Researcher: The binder is a nanobody covering a mostly helical surface, plus adjoining loops, on an ATP-dependent RNA helicase from Chromatiaceae, possibly just one domain of it.

Target: MRDDSIFDSDPILSRLDPQTIQQRLGTLIRAYLHTRSRIIARVVVRHIDGLCCHPGFHASPEERCVYRRLSREWRVLAELA

Starting nanobody: EVQLVESGGGLVQAGGSLRLSCAASGSISSDNGMGWYRQAPGKQRVVVASINSEGSARYSNSVKGRFTISRDNAKNTVYLQMNSLKPEDTAVYYCWLVLYLGRIYWGQGTQVTVSS

Modelled complex:
């Protein structure tokens, strides 16, 4: 199985419920801690961004600010060697 | 809110040892990860070691066999035992905490300087 297919950035996130994206985020974060994969960190960033832009994500401005900050922080992790 | 406090950095001769500590305070979910990153002058930040709440540890290749990460869940404290230190280990070491929903907290950093 090719690793590239697992990390496809296709737009299916917009079709998922925000709760499903949040659950996948939890799974991805734990996977990052086990593998230390930059690819997984990039997928985490995509899920955070996809959640923030999701039309069904009903969050307060404060909650959205938290997720924007989280996206910036995970981008740092994605760039680490 | 969560705060991280690092301690244990300093100046040490090559071949020596240091033990870093990072205490997390505040409201912390049981499913979390803690770890250490370092950044040397003029270089990018690199991951050193991480440990999850179940005690599963991971290390970068540059520190395997020399560094040991551990944690005390009752105190929400992570430790980094650094043995056989080399000048290339000189860096600012940052503690981090990742909570279940992906919130990340970073320490202020502690300087480790290894002289030859």
């Amino acid at each position: 199985m090719r690793d590239d297919s697992i990390f496809d950035s296709d737009p299916i996130l917009s079709r998922l419920d925000p709760q499903t994206i949040q659950q996948r985020l939890g799974t991805l974060i734990r996977a990052y801690l086990h593998t230390r994969s930059r690819i997984i960190a990039r997928v985490v960033v995509r899920h955070i961004d996809g959640l923030c832009c999701h039309p069904g994500f009903h969050a307060s401005p404060e909650e959205r600010c938290v997720y924007r900050r989280l996206s910036r922080e995970w981008r740092v992790l994605a760039e680490l060697a | 809110e969560v705060q991280l406090v690092e301690s244990g950095g300093g100046l040490v001769q090559a071949g020596g040892s240091l033990r870093l500590s990072c205490a997390a305070s505040g409201s912390i979910s049981s499913d979390n990860g803690m770890g250490w990153y370092r950044q040397a002058p003029g270089k990018q930040r690199v991951v050193v070691a991480s440990i999850n709440s179940e005690g599963s540890a991971r290390y970068s290749n540059s520190v395997k066999g020399r560094f040991t990460i551990s944690r005390d869940n009752a105190k929400n404290t992570v430790y980094l035992q650094m043995n056989s230190l080399k000048p290339e280990d000189t860096a600012v070491y940052y503690c981090w905490l990742v909570l279940y929903l992906g919130r990340i907290y970073w320490g202020q950093g502690t300087q480790v300087t290894v002289s030859s």

Modeller: Every structure and binding change here is a computational prediction, not an observation. Numbering is sequential along each chain, without an antibody scheme, and substitutions are always in the binder.

Researcher: Binder Asp31 forms a salt bridge with target Arg30, Ser50 grazes target Leu33 and Arg36, and Ser56 grazes target His34. True or false: p.Asp31Ala, p.Ser50Lys and p.Ser56Asp together boost predicted affinity.

Modeller: False; predicted affinity drops sharply, with no reliable pose. Alanine cannot keep the salt bridge, and lysine may be repelled by target Arg36. The start remains the running best.

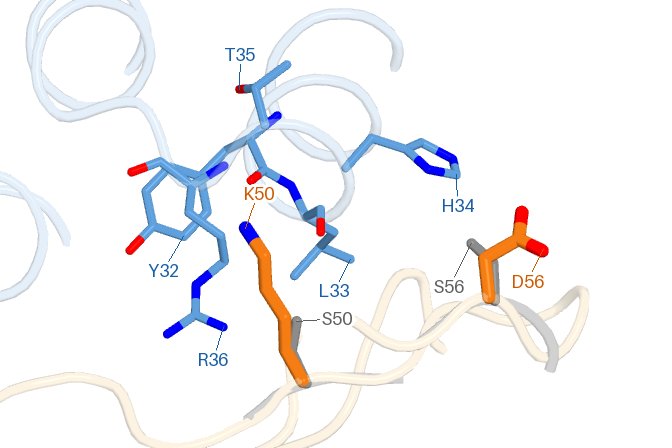
Substitutions p.Ser50Lys and p.Ser56Asp superposed near target His34 and Arg36, with old side chains gray, new ones orange and target residues blue. Each close-up shows one of several predicted models, with close polar atoms joined by dashes; only those that persist from model to model count as bonds in the text.

Researcher: Does p.Asp31Tyr with p.Arg103Phe outperform the running best? Besides that salt bridge, it affects binder Arg103's light contact with target Leu70.

Modeller: No, it is predicted to underperform, and its placement is uncertain. Losing the charge pair with target Arg30 may again contribute.

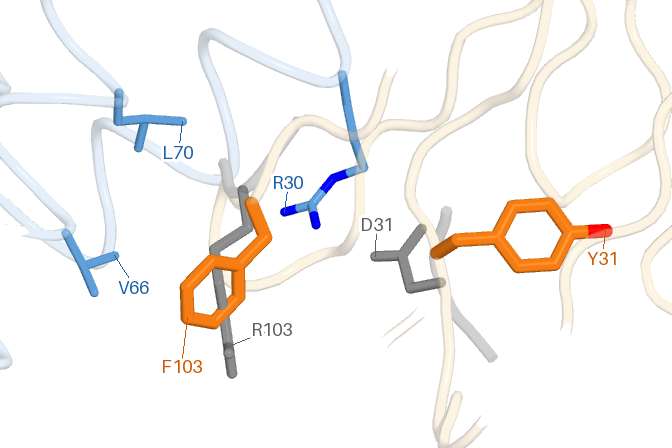
Substitutions p.Asp31Tyr and p.Arg103Phe superposed near target Arg30 and Leu70.

Researcher: Binder Arg58 hydrogen-bonds to target His34's backbone and rests on Arg36, while binder Tyr100 lies against target Arg30. Is p.Arg58Lys with p.Tyr100Arg at least as good as the running best?

Modeller: Yes, and it is predicted to surpass it by far, becoming the running best. Binder Lys58 bonds to target Thr35's backbone, and binder Arg100 only skims target Ile29, Arg30 and Leu33. Binder Asn52 gains a bond to target His34's backbone, and Ser50 settles against target Arg36. CDR2 may fit more snugly, but neither substitution can take sole credit.

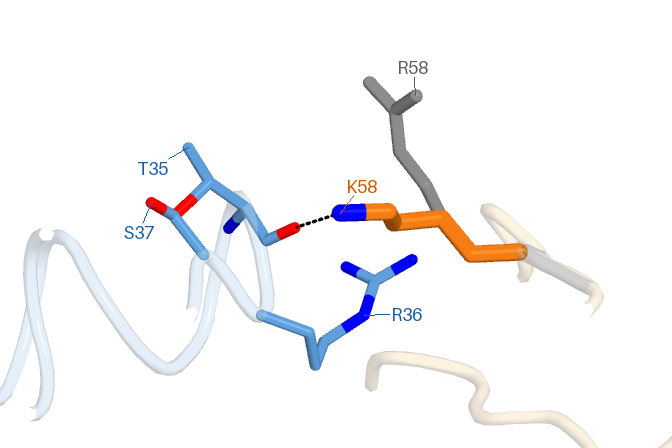
Substitution p.Arg58Lys beside target Thr35 and Arg36, with the old binder superposed.

Researcher: Binder Asn32 brushes target Leu33, and Ile104 in CDR3 packs against target Glu73, Trp74 and Leu77. Where does p.Asn32His with p.Ile104His land relative to the running best?

Modeller: Far below it in the predictions, without a dependable pose. A polar ring probably fits that largely greasy patch less well than isoleucine.

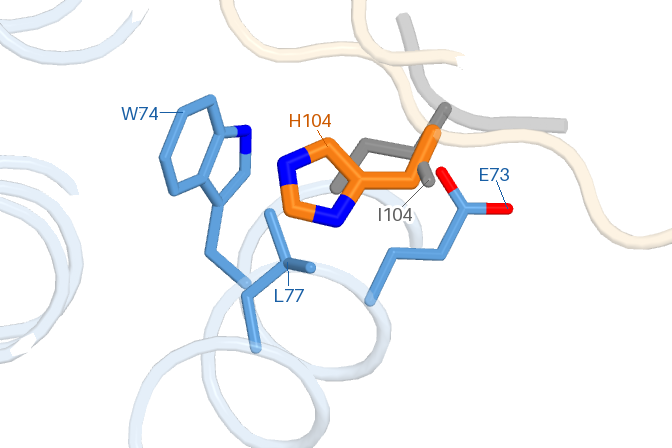
Substitution p.Ile104His superposed near target Glu73, Trp74 and Leu77.

Researcher: Binder Asp31 now just grazes target Leu33, Ser50 hydrogen-bonds to target Arg36, and Val98 packs against target Leu33 and Trp74. Do p.Asp31Thr, p.Ser50Tyr and p.Val98Met compromise recognition?

Modeller: Yes, predicted recognition is badly compromised, and no convincing pose emerges. Tyrosine and methionine may overfill spaces suited to shorter side chains.

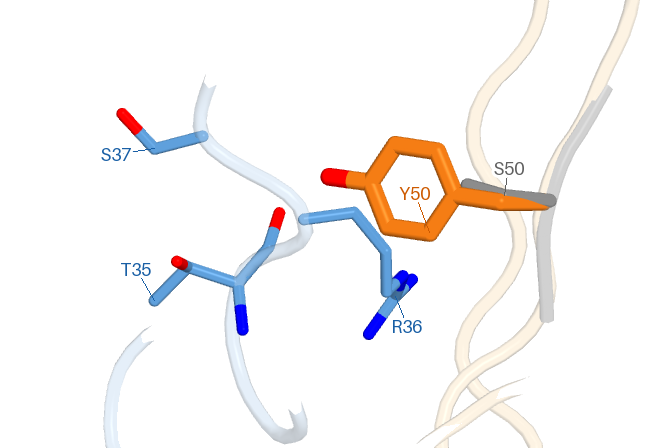
Substitution p.Ser50Tyr superposed near target Thr35 and Arg36.

Researcher: Evaluate p.Glu54Lys, p.Lys58Phe and p.Ile104Tyr: better, worse or equivalent? Binder Glu54 skims target His34, Lys58 bonds to target Thr35's backbone, and Ile104 covers the patch around target Trp74.

Modeller: A much worse binder, by prediction, with no trustworthy placement. Phenylalanine cannot donate lysine's hydrogen bond, and tyrosine may crowd the patch.

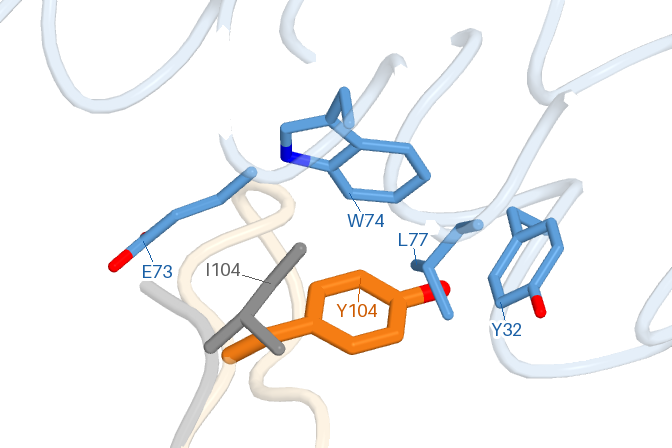
Substitution p.Ile104Tyr superposed near target Glu73, Trp74 and Leu77.

Researcher: Binder Trp96 leans on target Leu77. True or false: p.Trp96Phe boosts affinity when joined by p.Lys58Tyr and p.Ile104Tyr, at the same Thr35 and Trp74 contacts on the target.

Modeller: False; computed affinity falls steeply, and the pose is unresolved. The smaller ring at 96 may cover less of target Leu77, though aromatics at 58 and 104 are also suspects.

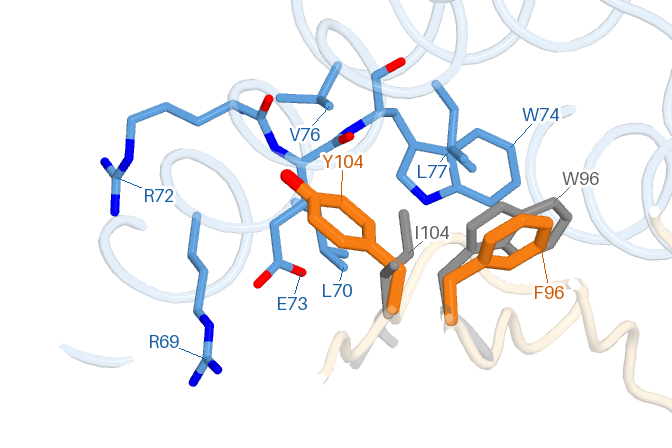
Substitutions p.Ile104Tyr and p.Trp96Phe superposed near target Trp74 and Leu77.

Researcher: Binder Gly102 hydrogen-bonds through its backbone to target Trp74, which Ile104 also touches. Does p.Gly102Met with p.Ile104Tyr outperform the running best?

Modeller: No, it is expected to underperform badly and has no credible pose. Glycine permits close approach and unusual backbone angles, which methionine may prevent. Tyrosine at 104 recurs in these losses, but never alone.

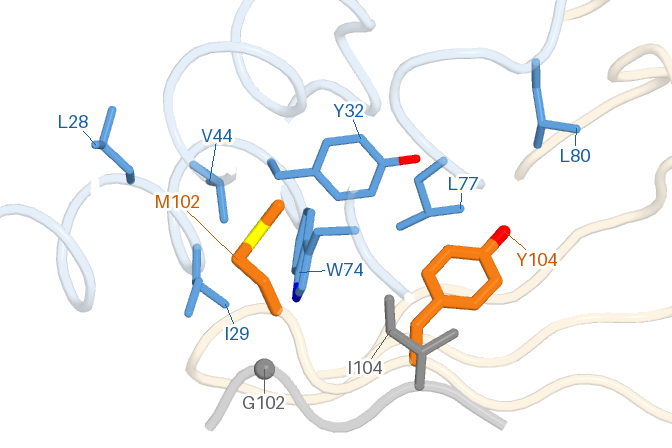
Substitutions p.Gly102Met and p.Ile104Tyr superposed near target Ile29, Trp74 and Leu77.

Researcher: Binder Gly33 barely reaches target Leu33, Ser50 bonds to target Arg36, and Trp96 rests on target Leu77. Does a mutant with p.Gly33Phe, p.Ser50Gln and p.Trp96Gln at least match the running best?

Modeller: No, it falls far short in the model, with no secure placement. Glutamine probably replaces tryptophan's broad nonpolar face poorly, and the other two add bulk.

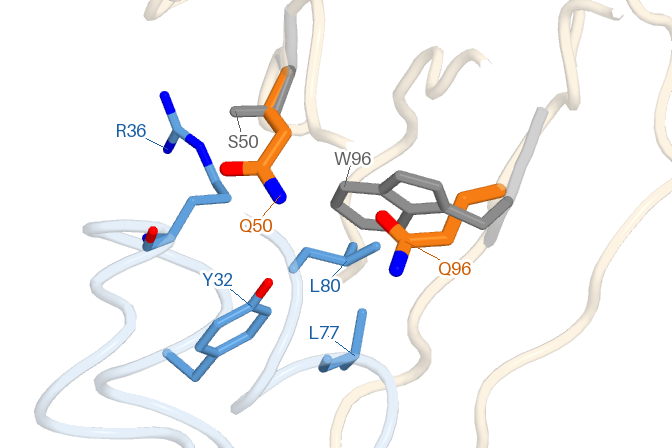
Substitutions p.Ser50Gln and p.Trp96Gln superposed near target Arg36 and Leu77.

Researcher: Binder Asn52 and Lys58 bond to the backbone of target His34 and Thr35 respectively, and binder Arg103 lies near the like-charged target Arg69. Where do p.Asn52Lys, p.Lys58Thr and p.Arg103Tyr land?

Modeller: Far below the running best, as predicted, and without a reliable pose. Disturbing both backbone bonds may outweigh any relief from repulsion.

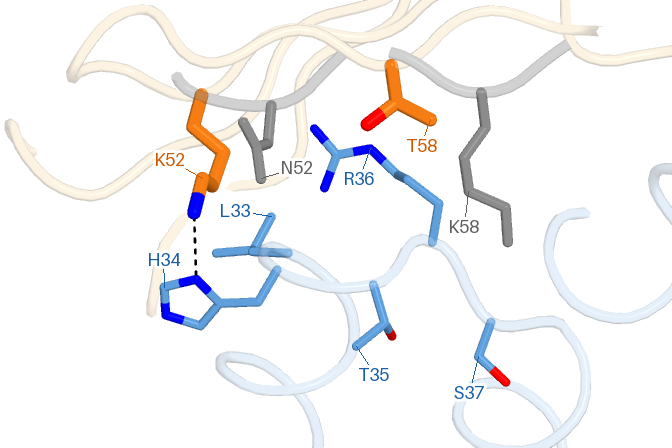
Substitutions p.Asn52Lys and p.Lys58Thr near target His34, Thr35 and Arg36.

Researcher: Binder Ser50 and Ser56 both hydrogen-bond to target Arg36, and Gly102 to target Trp74. Do p.Ser50Thr, p.Ser56Ala and p.Gly102Asn compromise recognition?

Modeller: Yes, modelled recognition suffers severely, leaving the pose in doubt. Alanine removes a bonding hydroxyl, while threonine and asparagine may crowd close contacts.

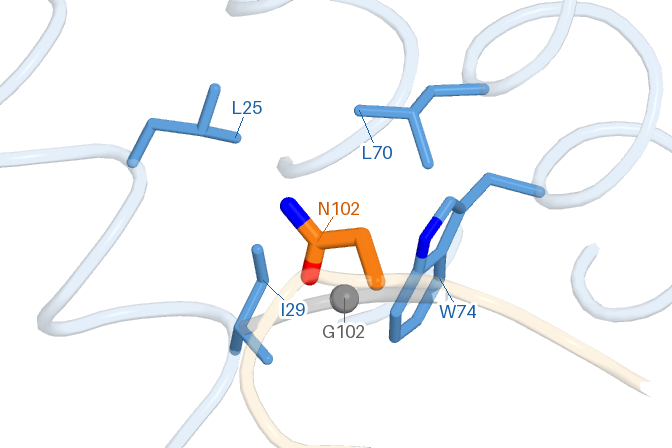
Substitution p.Gly102Asn superposed near target Ile29, Leu70 and Trp74.

Researcher: Evaluate p.Asp31Ile with p.Arg100Asp. Binder Asp31 grazes target Leu33, and Arg100 skims target Ile29, Arg30 and Leu33.

Modeller: Predicted to be much worse, with no dependable pose. An acid near target Arg30 looks complementary, so simple charge pairing does not explain this.

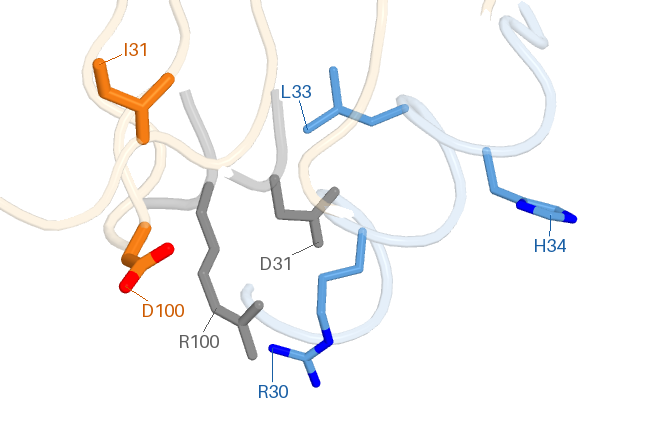
Substitutions p.Arg100Asp and p.Asp31Ile near target Arg30 and Leu33.

Researcher: Binder Gly33 brushes target Leu33, Ala57 brushes target Arg36, and Ile104 sits on target Glu73, Trp74 and Leu77. True or false: p.Gly33Leu, p.Ala57Thr and p.Ile104Val boost affinity.

Modeller: True, predicted affinity rises, making this the running best. Binder Leu33 packs against target Tyr32 and Arg36, plausibly filling empty space, while Thr57 remains peripheral. Binder Val104 keeps the packing and adds a backbone bond to target Glu73, and Arg103 meets target Leu70. The gain comes despite binder Ser50 and Asn52 losing packing against target Arg36, and Asn52 its bond to target His34's backbone.

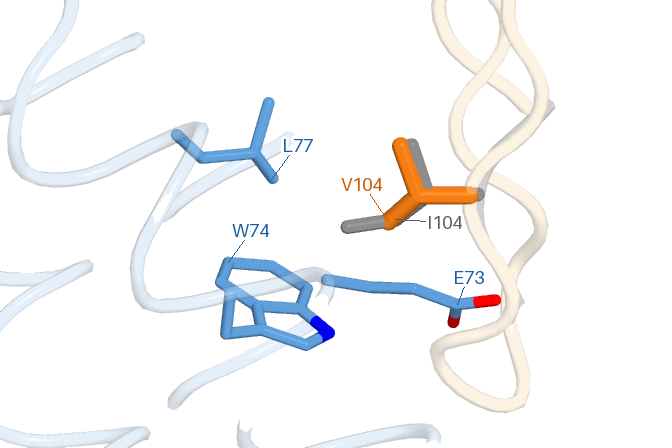
Substitution p.Ile104Val beside target Glu73, Trp74 and Leu77.

Researcher: Binder Ser56 bonds to target Arg36 through both backbone and side chain, and Gly102 still bonds to target Trp74. Does p.Ser56Tyr with p.Gly102Asn outperform the running best?

Modeller: No, it is predicted to do far worse and cannot be placed reliably. Both sites may need small residues to make those bonds.

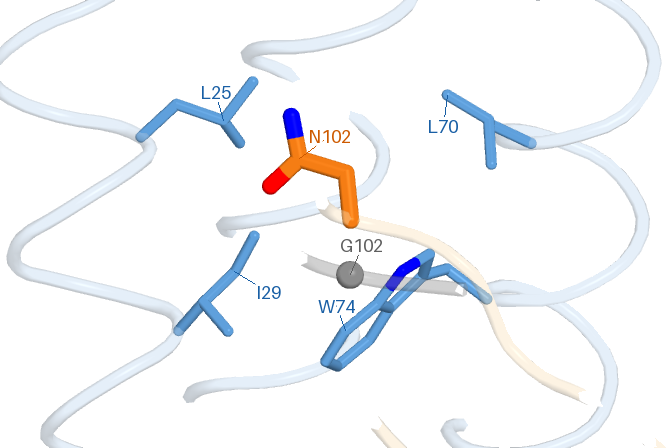
Substitution p.Gly102Asn near target Ile29, Leu70 and Trp74.

Researcher: Binder Lys58 contacts target Thr35 and Arg36, Arg100 rests on target Arg30 despite their like charges, and Val104 covers the patch around target Trp74. Do p.Lys58Arg, p.Arg100Glu and p.Val104Glu at least match the running best?

Modeller: No, the mutant falls far short in the predictions, with no convincing pose. Glutamate at 104 would put charge on a greasy patch beside the acidic target Glu73, a likely penalty.

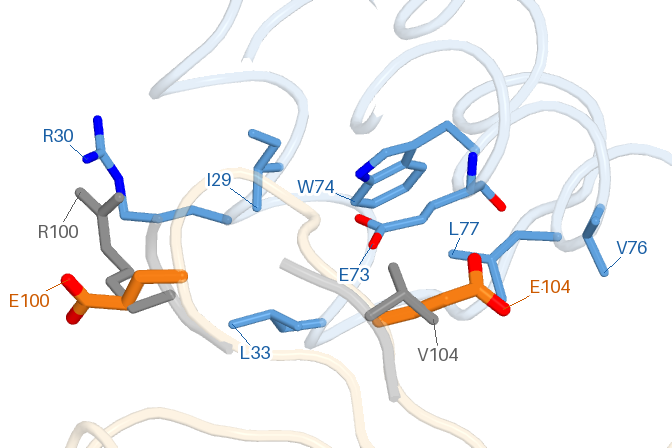
Substitutions p.Val104Glu and p.Arg100Glu superposed near target Arg30, Glu73 and Trp74.

Researcher: Binder Asp31 skims target Leu33, Leu99 skims target Ile29, and Arg100 lies against target Arg30. Where do p.Asp31Leu, p.Leu99Val and p.Arg100Ile land?

Modeller: Far below the running best in computed binding. Yet binder Leu31 packs against target Arg30 and Leu33, Ile100 against target Arg30, and Val99 grazes target Ile29 and Leu33. These contacts do not explain the loss.

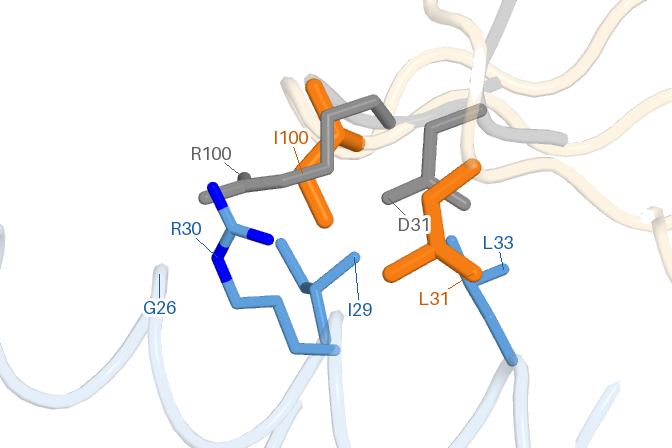
Substitutions p.Arg100Ile and p.Asp31Leu near target Ile29, Arg30 and Leu33.

Researcher: Binder Leu33 packs against target Tyr32 and Arg36, and Leu99 brushes target Ile29. Do p.Leu33Tyr and p.Leu99Val compromise recognition?

Modeller: Yes, predicted recognition is much poorer. Binder Tyr33 keeps target Tyr32 but trades Arg36 for Leu33, and Val99 still brushes target Ile29. Binder Asn52 loses a bond to target Leu33's backbone, and Arg103 a salt bridge with target Glu73. The ring may displace its neighbours, though p.Leu99Val could contribute.

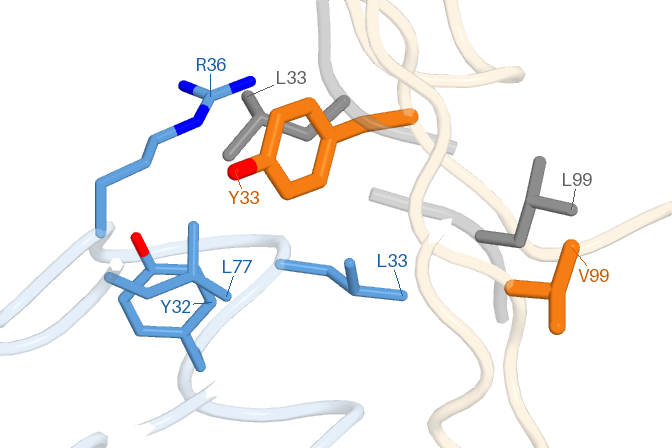
Substitutions p.Leu33Tyr and p.Leu99Val near target Tyr32, Leu33 and Arg36.

Researcher: Evaluate p.Leu101Ser with p.Val104Ile. Binder Leu101 grazes target Ile29, and Val104 bonds to target Glu73 while packing against it, Trp74 and Leu77.

Modeller: A better binder by prediction, and the new running best. Binder Ser101 still grazes target Ile29, and Ile104 keeps the packing without the backbone bond. Binder Val98 loses target Leu77, and Arg103 loses target Leu70 and the Glu73 salt bridge. The contacts do not explain the gain; perhaps serine suits a barely engaged position better than greasy leucine.

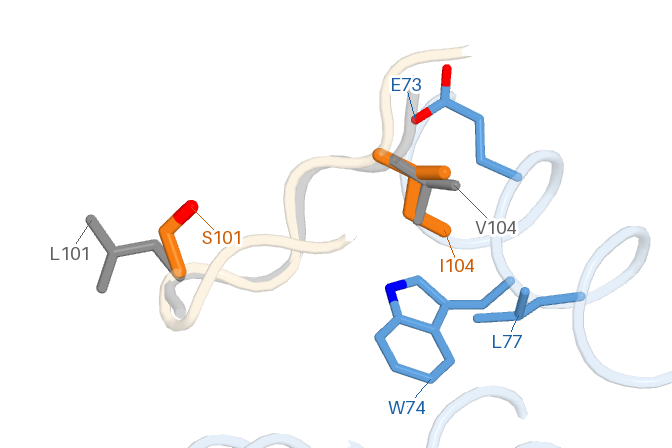
Substitutions p.Val104Ile and p.Leu101Ser, with target Glu73, Trp74 and Leu77.

Researcher: Which design is best overall?

Modeller: That last mutant, predicted to bind far better than the start, with a confidently modelled interface. It carries p.Gly33Leu, p.Ala57Thr, p.Arg58Lys, p.Tyr100Arg and p.Leu101Ser.

Final nanobody: EVQLVESGGGLVQAGGSLRLSCAASGSISSDNLMGWYRQAPGKQRVVVASINSEGSTKYSNSVKGRFTISRDNAKNTVYLQMNSLKPEDTAVYYCWLVLRSGRIYWGQGTQVTVSS

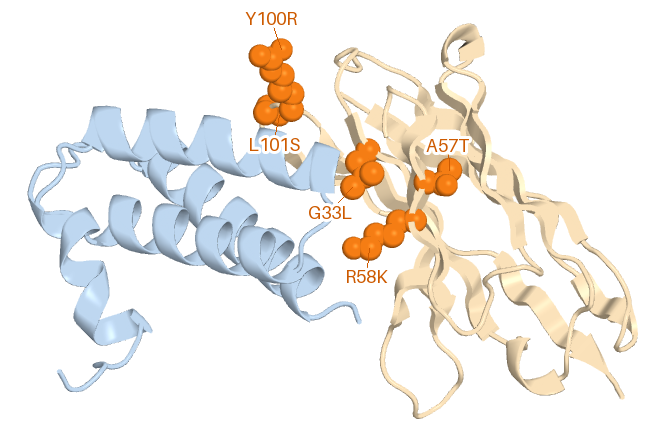
The whole final complex, target pale blue and binder pale orange, with side chains that differ from the start as orange spheres.

Researcher: What does this target want from a binder?

Modeller: The predictions favor nonpolar cover for target Leu33, Trp74 and Leu77, supplied by binder Val98, Trp96 and isoleucine or valine at 104, with Gly102's backbone bonding to target Trp74. In the framework, binder Tyr37, Arg45 and Val47 enclose target Leu80, and Trp106 meets target Val76.

Around target Tyr32 to Arg36, they favor leucine at binder position 33, small polar residues at 50, 52 and 56, and lysine at 58. Binder Arg100 is accepted beside target Arg30, and Asp31 is worth keeping, since every mutant replacing it has weaker predicted binding.

They disfavor aromatics at binder positions 33, 58 and 104, acids at 100 and 104, and larger residues at 50 and 102. Because substitutions always come in groups, each of these preferences is an inference.